How does a small protein hold on to a surface that is part acid and part grease? Our target, a DUF6878 domain-containing protein from Sphaerotilaceae, offers aspartates and glutamates along a helix, glycine-rich stretches of exposed backbone, and strands bearing aromatic rings. Each calls for different chemistry from our 90-residue helical minibinder.

Target: MTPEKTNNSADATEPARYVIDEASVLGRNRRILLATLVQAGAVTATATYVGCGDSGGVEDVSVEMPAEAPFNMAALVTMFAERGVFENGEWQTTIVEQQLSIEQALRDFADEVIDVVHGGWENGDGGSGSVIFDCQAGTVRIEHTAYFTDSDYEETTF

Starting binder: MEAVKEFLKNRKLRRKARRILRAIKNGGLLKKLSPEQKVLVALGYVAESYKKYGEYTDEAQANLDAVIDEYGEDALNSALSKLKEFVDSQ

A model of the two together, with the target as the first chain:
């Protein structure tokens, strides 16, 4: 991942953008998940994550429906996955389909996009956030908080 | 194999292996790898599987075994040393 150095906006409301290759597995899965959620009438889907000390991941996945309508998290969706196989001294890759519950698909997608956009986020002090599928806007965004430890030098003599 | 067991216990090494795998795939480099880098790819897939499922899949383990069978323990130790260098240089 190559950091984008043009993030010099003075406006606090301008978010960083990551451009997903729409032909990639991640791009295809983004479209499938957004389409699936829209077709079900969902308002948003949210995967929350938290981590520190080199540990962490997606905690919860939820889908917001209008007027308390139920959402079937166990419904199946066909997602794409890249498989690597080592054969005849070379790595080969293929794109395969796999059926997952919507819950698992949202979780897997969130894990992947967090790792792509904020790789290493769970190191040291860690971080937390949400991956949000906005069904009306047709977008996926990440709201991320990076943690840090502040320290001061201090000396006391007896 | 003891070296692989140590890799599996070390979250920093597994994370770095995943990032290297992603970088290799995004750069279109899977067909231009040294033996060391082929082992790094196998370790990356094992680490990916472990992150997703809490264990590695039979396929990921079979790939790692195949790469080790092809290039031997020296390539494995070289790949693991490279991962450790990256982590220690952070």
């Amino acid at each position: 991942m190559t950091p984008e150095k043009t993030n010099n906006s003075a406006d606090a409301t301008e978010p960083a953008r990551y451009v997903i290759d729409e032909a990639s597995v991640l791009g295809r899965n983004r479209r499938i998940l957004l389409a699936t959620l829209v077709q079900a009438g969902a308002v948003t889907a949210t995967a929350t994550y938290v981590g520190c000390g080199d540990s962490g991941g997606v905690e919860d996945v939820s889908v917001e429906m209008p007027a308390e309508a139920p959402f079937n998290m166990a419904a199946l969706v066909t997602m794409f996955a890249e498989r690597g196989v080592f054969e005849n001294g070379e790595w080969q890759t293929t794109i395969v389909e796999q059926q997952l519950s919507i819950e698992q698909a949202l979780r897997d997608f969130a894990d992947e996009v967090i790792d792509v956009v904020h790789g290493g986020w769970e190191n040291g002090d860690g971080g937390s956030g949400s991956v949000i599928f906005d069904c009306q806007a047709g977008t996926v965004r990440i709201e991320h908080t990076a943690y840090f430890t502040d320290s001061d030098y201090e000396e006391t003599t007896f | 194999m003891e070296a692989v067991k140590e890799f599996l216990k070390n979250r920093k090494l597994r994370r770095k292996a995943r990032r290297i795998l992603r970088a290799i795939k995004n750069g279109g480099l899977l067909k231009k790898l040294s033996p060391e880098q082929k082992v790094l790819v196998a370790l990356g897939y094992v680490a990916e599987s472990y992150k997703k499922y809490g264990e590695y899949t039979d396929e990921a383990q079979a790939n790692l075994d195949a790469v080790i069978d092809e290039y031997g323990e020296d390539a494995l130790n070289s790949a693991l040393s490279k991962l450790k260098e990256f982590v220690d240089s952070q």

Every structure and binding outcome here is computed, not measured. Substitutions are always in the binder, and each mutant is compared with the parent sequence, the best design up to that point.

## K12N/N63V

What is the predicted binding consequence of K12N/N63V?

Result: Decline, and a large one. In the parent, Lys12 forms a salt bridge with target Asp54, while Asn63 hydrogen-bonds to the backbone of target Gly84 and Phe86 and rests against Val85 and Trp91. Valine's side chain cannot make those bonds, and asparagine has no charge. Either loss could matter, but the mutant has no reliable placement to inspect.

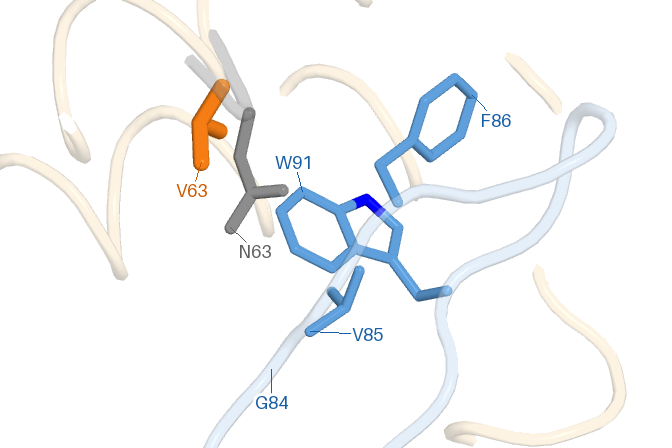
N63V laid onto the parent's pose near target Gly84, Val85, Phe86 and Trp91, with the old side chain gray, the new one orange and the target blue. Here and below, any dashes link polar atoms that lie close in one sampled model; the text follows the consensus of the predictions, so the two can differ.

## A66M/Y71H

Weaker or stronger: the binder with A66M/Y71H?

Result: Neither, by prediction. On the fourth helix, Met66 packs against target Phe86, which alanine only grazed, and His71 remains at the fringe, as tyrosine was. Extra hydrophobic contact does not automatically pay, and we keep the parent.

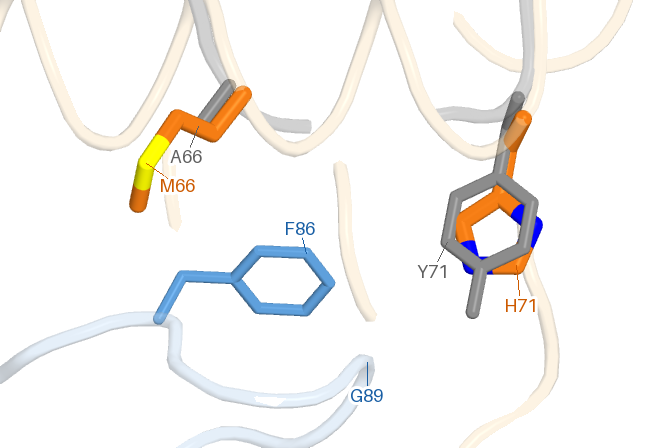
A66M/Y71H beside target Phe86 and Gly89.

## R19P/L30Y

What happens to modelled binding when the binder carries R19P/L30Y?

Result: It probably stays level. Arg19's hydrogen bond to the backbone of target Gly119 disappears, as does loop residue Leu30's contact with target Thr93. These contacts seem dispensable, although binder Arg15 now touches target Glu122 and may compensate. The parent stays.

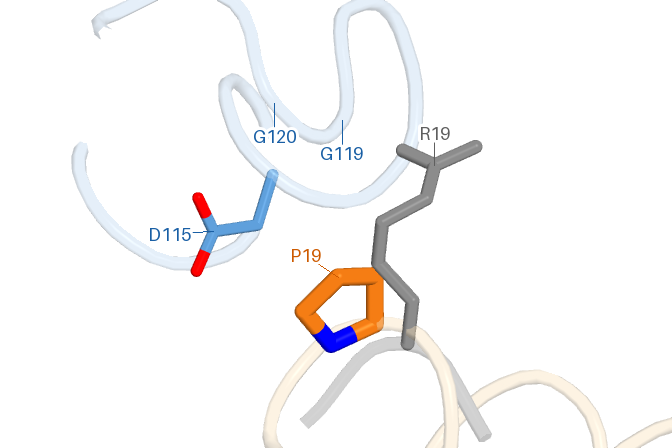
R19P with target Asp115, Gly119 and Gly120.

## R11A/A66S

Up, down or flat: predicted binding after R11A/A66S?

Result: Flat. Alanine gives up Arg11's hydrogen bond to the backbone of target Asp54, and Ser66 merely brushes target Phe86. Binder Arg15 again meets target Glu122. Arginine at 11 apparently contributes little, and neither substitution is kept.

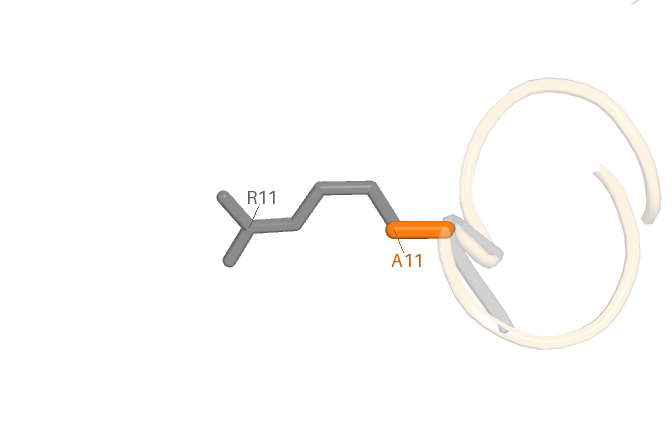
R11A, with the old binder laid onto the new pose and no target residue near enough to draw.

## R18Q/N63R

Is modelled binding preserved, improved or reduced following R18Q/N63R?

Result: Greatly reduced. No trustworthy complex emerges. Arg18 had no stable contact to lose, so suspicion falls on position 63. Arginine can donate hydrogen bonds, but its length probably suits the target backbone poorly where a short amide fitted.

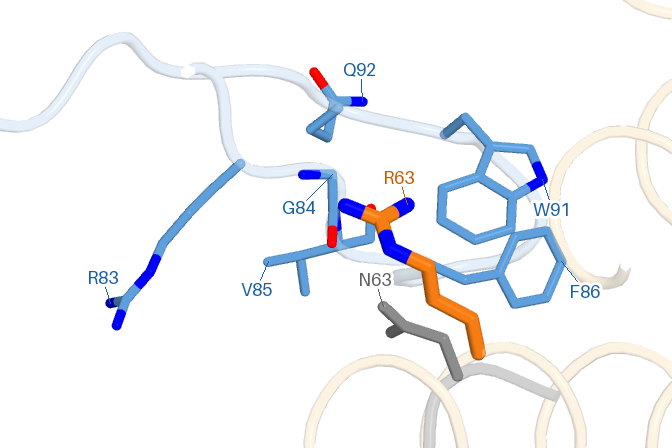
N63R laid onto the parent's pose among target Arg83 to Phe86, Trp91 and Gln92.

## K12S/L43A/K51A/N63L

Is K12S/L43A/K51A/N63L predicted to make a weaker or stronger partner?

Result: Much weaker, it appears. The model cannot settle on a pose. Leucine is close to Asn63 in size but lacks its polar groups. Lys12 also loses its charge partner, target Asp54, while Leu43 and Lys51 had little or no target contact, though trimming them could affect the fold. We cannot divide the blame.

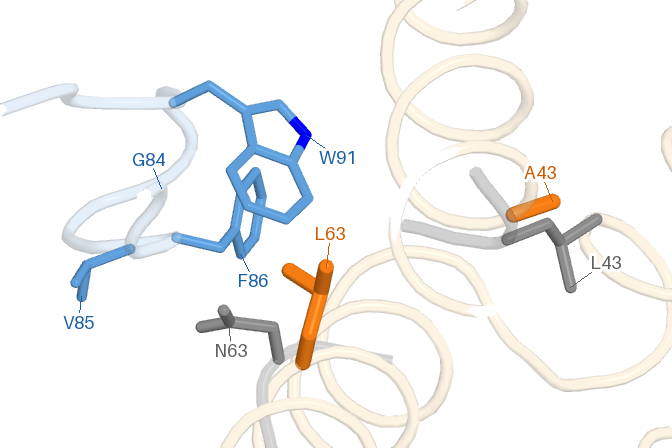
N63L and L43A laid onto the parent's pose, with target Gly84, Val85, Phe86 and Trp91.

## L33K/N63Q

Which word describes the computed effect of L33K/N63Q on binding?

Result: Decline, a steep one. Again the docking is uncertain. Glutamine retains Asn63's amide but carries it one carbon farther out, suggesting that exact reach matters. Bear in mind that loop residue Leu33, which skimmed target Trp91, also becomes charged.

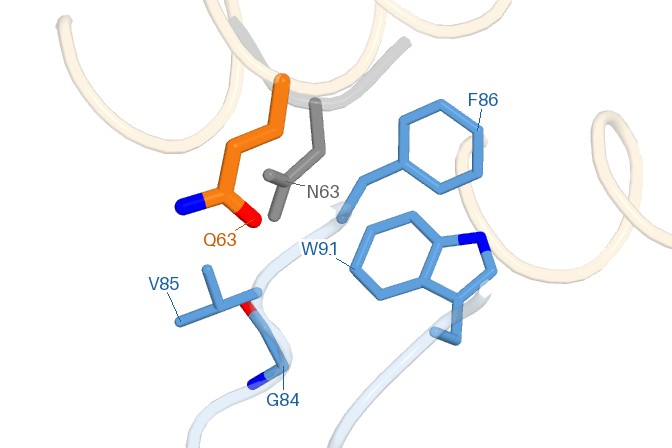
N63Q near target Gly84, Val85, Phe86 and Trp91.

## R15E/A42D

Weaker or stronger in the model: the binder with R15E/A42D?

Result: Far weaker. Arg15 lay against target Gly120, in an acidic neighbourhood that would plausibly repel glutamate. Ala42 lay against target Trp91, where aspartate would press a charge onto an aromatic ring. With no dependable pose, both explanations remain inferences.

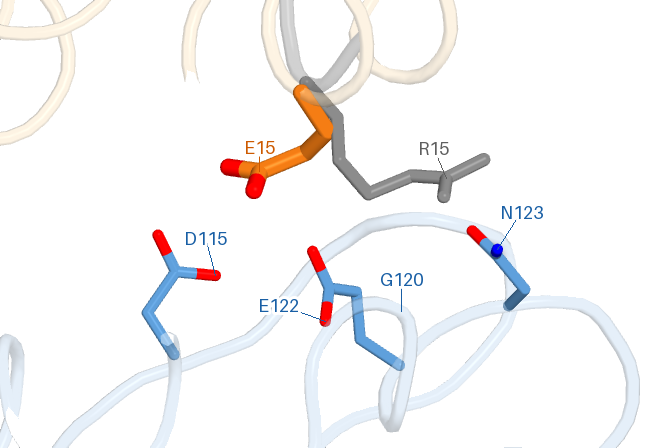
R15E laid onto the parent's pose near target Asp115, Gly120, Glu122 and Asn123.

## R18K/A23E/K25I/K51F

What is expected of binding when the binder carries R18K/A23E/K25I/K51F?

Result: It probably improves. On the second helix, Lys18 forms salt bridges with target Asp111, Glu112 and Asp115, where arginine had no steady partner. Binder Arg15 also pairs with Asp111, and Arg11 bonds to the backbone of target Gly56. Ile25 still leans on target Glu82 but forfeits lysine's salt bridge; Glu23 and Phe51 make no lasting contact.

Better charge pairing with the acidic helix is the likely explanation, though no substitution is tested alone. All four enter the new parent sequence.

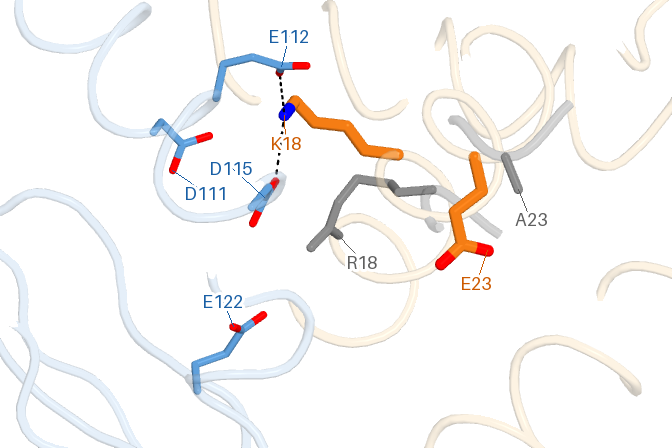
R18K and A23E with target Asp111, Glu112, Asp115 and Glu122.

## I25Y/A42I/E59Q/A66V

Does predicted binding go up, go down or stay flat after I25Y/A42I/E59Q/A66V?

Result: Far down. No convincing pose remains. Gln59 cannot keep glutamate's salt bridge with target Arg83, and the other substitutions add bulk beside target Glu82, Trp91 and Phe86. Since both aspartate and isoleucine at 42 accompany large losses, that spot may only have room for something small.

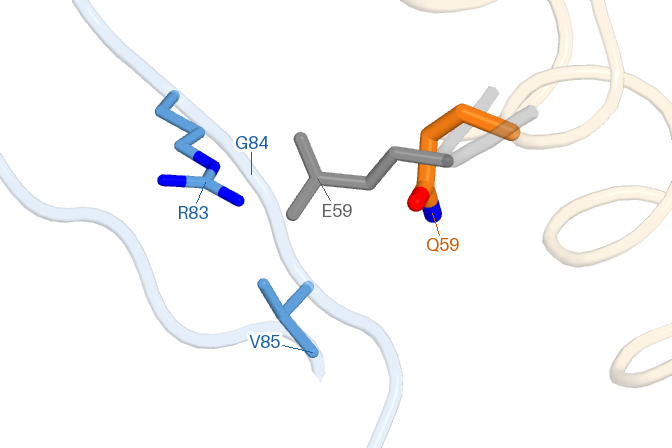
E59Q laid onto the parent's pose beside target Arg83, Gly84 and Val85.

## R11M/K38D

Following R11M/K38D, is computed binding preserved, improved or reduced?

Result: Reduced. Lys38, on the third helix, lay across target Phe86 and Trp91 and bonded to the backbone of Gly89. Asp38 still touches Phe86 and hydrogen-bonds to Trp91, but loses the Trp91 packing and the Gly89 bond. Met11 drops the bond to target Gly56. Because R11A was tolerated earlier, shortening and reversing the charge at 38 seems the likelier cause.

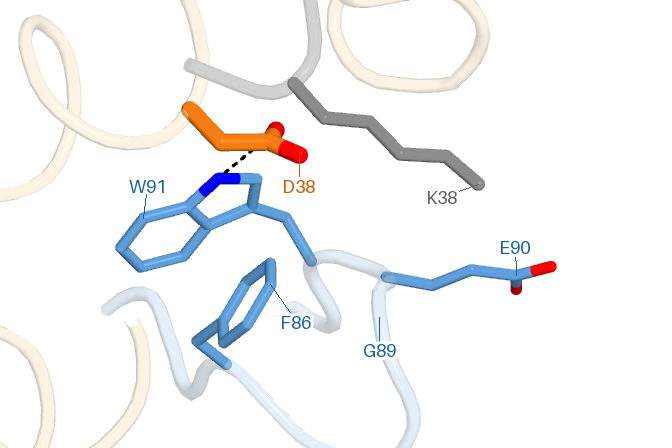
K38D with target Phe86, Gly89, Glu90 and Trp91.

## K18R/Y45Q

Does the model make K18R/Y45Q a weaker or stronger partner?

Result: Weaker, it appears. Arg18 keeps the salt bridge to target Asp111 but loses Glu112 and Asp115, so equal charge need not mean equal fit. Gln45 still contacts target Gly84 and Trp91, and even adds a hydrogen bond to Gly84's backbone, yet it lacks tyrosine's broad ring. Both may contribute.

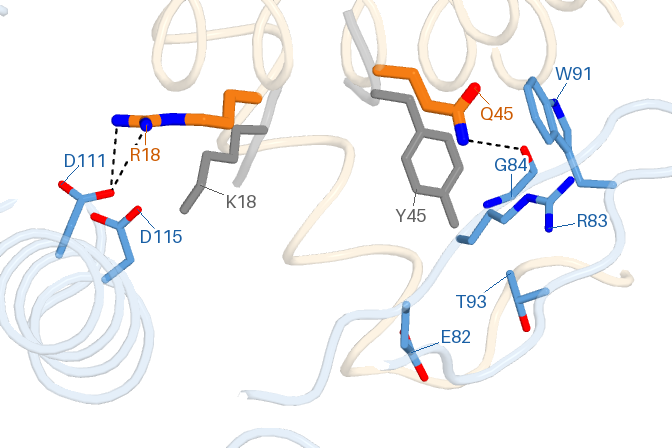
Y45Q and K18R with target Glu82 to Gly84, Trp91, Thr93, Asp111 and Asp115.

## Y45Q/A66S

How does Y45Q/A66S affect predicted binding?

Result: Decline, by a wide margin. Gln45 makes the same contacts as before, and Ser66 stays at the edge of target Phe86. A66S was tolerated in an earlier mutant, which points toward the missing aromatic ring at 45. The contacts do not explain why this drop exceeds the last.

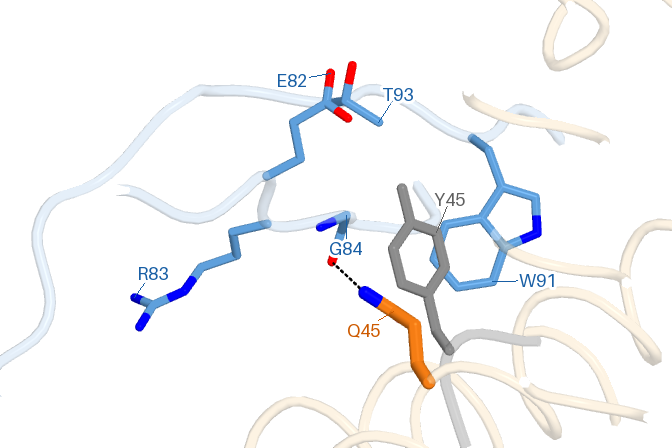
Y45Q near target Glu82, Arg83, Gly84, Trp91 and Thr93.

## R11Y/E70K

Weaker or stronger, as modelled: the binder with R11Y/E70K?

Result: Stronger. Tyr11 trades arginine's backbone hydrogen bond for packing across target Asp54, Ser55, Gly56 and Glu122. A flat ring plausibly suits a surface left open by glycine. Lys70 keeps glutamate's contact with target Phe86 and extends to Gly89, bringing positive charge to an acidic protein.

Elsewhere, binder Lys52 reaches target Asp108 and Asn63 packs against Phe86, while Lys18 lets go of Asp115. The substitutions cannot be credited separately, and both join the parent sequence.

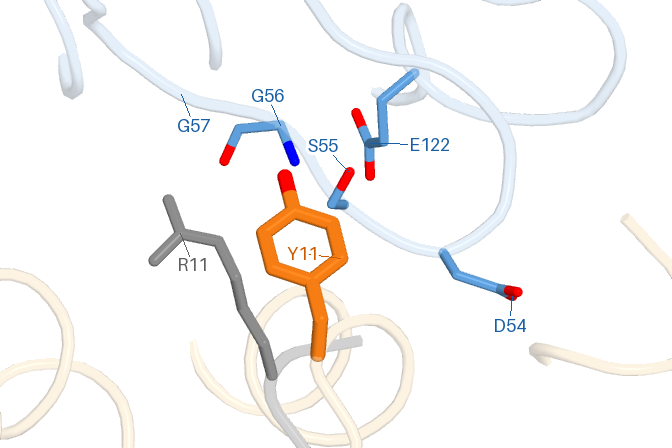
R11Y beside target Asp54 to Gly57 and Glu122.

## Y11R/A42D/Y45R/N63L

What becomes of predicted binding with Y11R/A42D/Y45R/N63L?

Result: It probably deteriorates severely. The binder finds no clear seat. Ala42, Tyr45 and Asn63 all touched target Trp91, and now two are charged and the third cannot bond to the target backbone. Arginine at 11 supported a pose in earlier parents, so that reversal alone is an unlikely explanation.

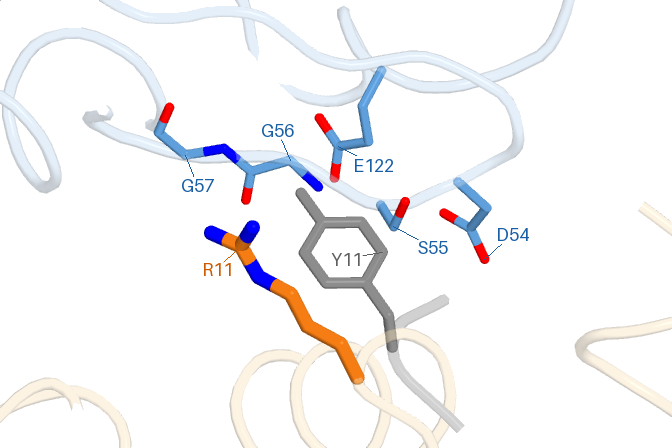
Y11R with target Asp54 to Gly57 and Glu122.

## R19W/R22K/K38I/A66I

Up, down or flat: computed binding after R19W/R22K/K38I/A66I?

Result: Down. Trp19 loses arginine's salt bridges to target Asp115 and Glu122, and Lys22 holds Glu112 but not Glu82. Ile38 retains a backbone hydrogen bond to target Trp91, but gives up packing on its ring, the Gly89 bond and the Glu90 salt bridge. Ile66 gains contact with target Phe86, and binder Arg15 and Lys18 pick up Asp115, evidently without covering the losses.

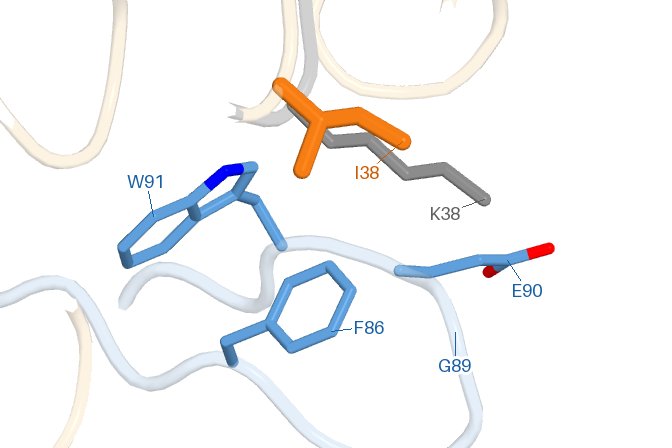
K38I among target Phe86, Gly89, Glu90 and Trp91.

## Y11R/Y45H/N63L/V67Y

Is predicted binding preserved, improved or reduced by Y11R/Y45H/N63L/V67Y?

Result: Sharply reduced. The complex is again unresolved. Besides giving up the Tyr11 ring and the Asn63 amide, this mutant shrinks Tyr45, which hydrogen-bonded to target Glu82, and enlarges Val67, which nestled against target Phe86 and Trp91. Lost bonds and crowding are both plausible.

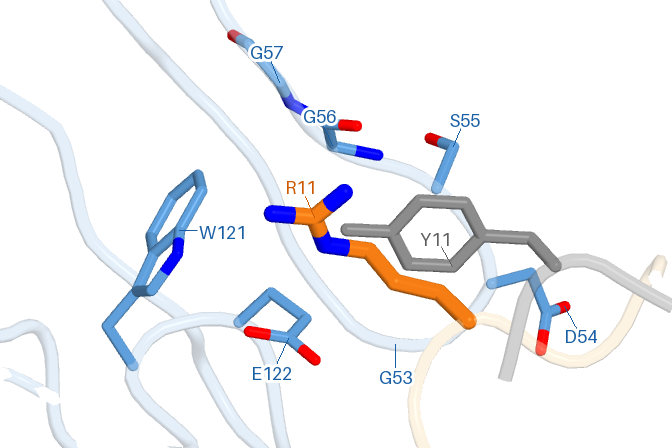
Y11R laid onto the parent's pose near target Gly53 to Gly57, Trp121 and Glu122.

## What does this target want?

The best design carries R11Y/R18K/A23E/K25I/K51F/E70K and is predicted to bind far better than the starting binder, with a confidently modelled interface.

Final binder: MEAVKEFLKNYKLRRKAKRILREIINGGLLKKLSPEQKVLVALGYVAESYFKYGEYTDEAQANLDAVIDKYGEDALNSALSKLKEFVDSQ

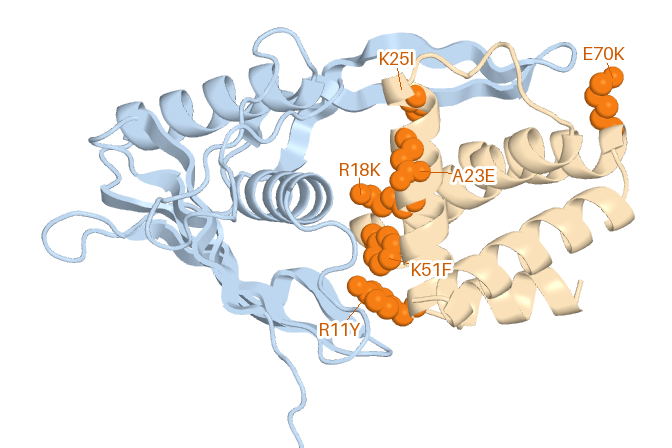
The final complex, with the target pale blue, the binder pale orange and side chains that differ from the start as orange spheres.

Around target Phe86 and Trp91, the predictions favor a close fit: long, positive Lys38, small Ala42, aromatic Tyr45, and compact Val41 and Val67. Above all they favor Asn63, bonding to the backbone of target Gly84 and Phe86. Every mutant replacing it fares far worse, although each has other substitutions too.

Toward the target's acidic helix, they favor positive charge from binder Arg15, Lys18, Arg19 and Arg22, with lysine apparently better than arginine at 18. Binder Glu59 supplies the opposite charge for target Arg83. Tyr11 over target Asp54 to Gly56 and Lys70 beside Phe86 and Gly89 are favored as a pair.

The predictions argue against acids at binder positions 15, 38 and 42, added bulk at 42, loss of the tyrosine at 45, and any change tried at 63. Larger hydrophobic side chains at 66 show no benefit.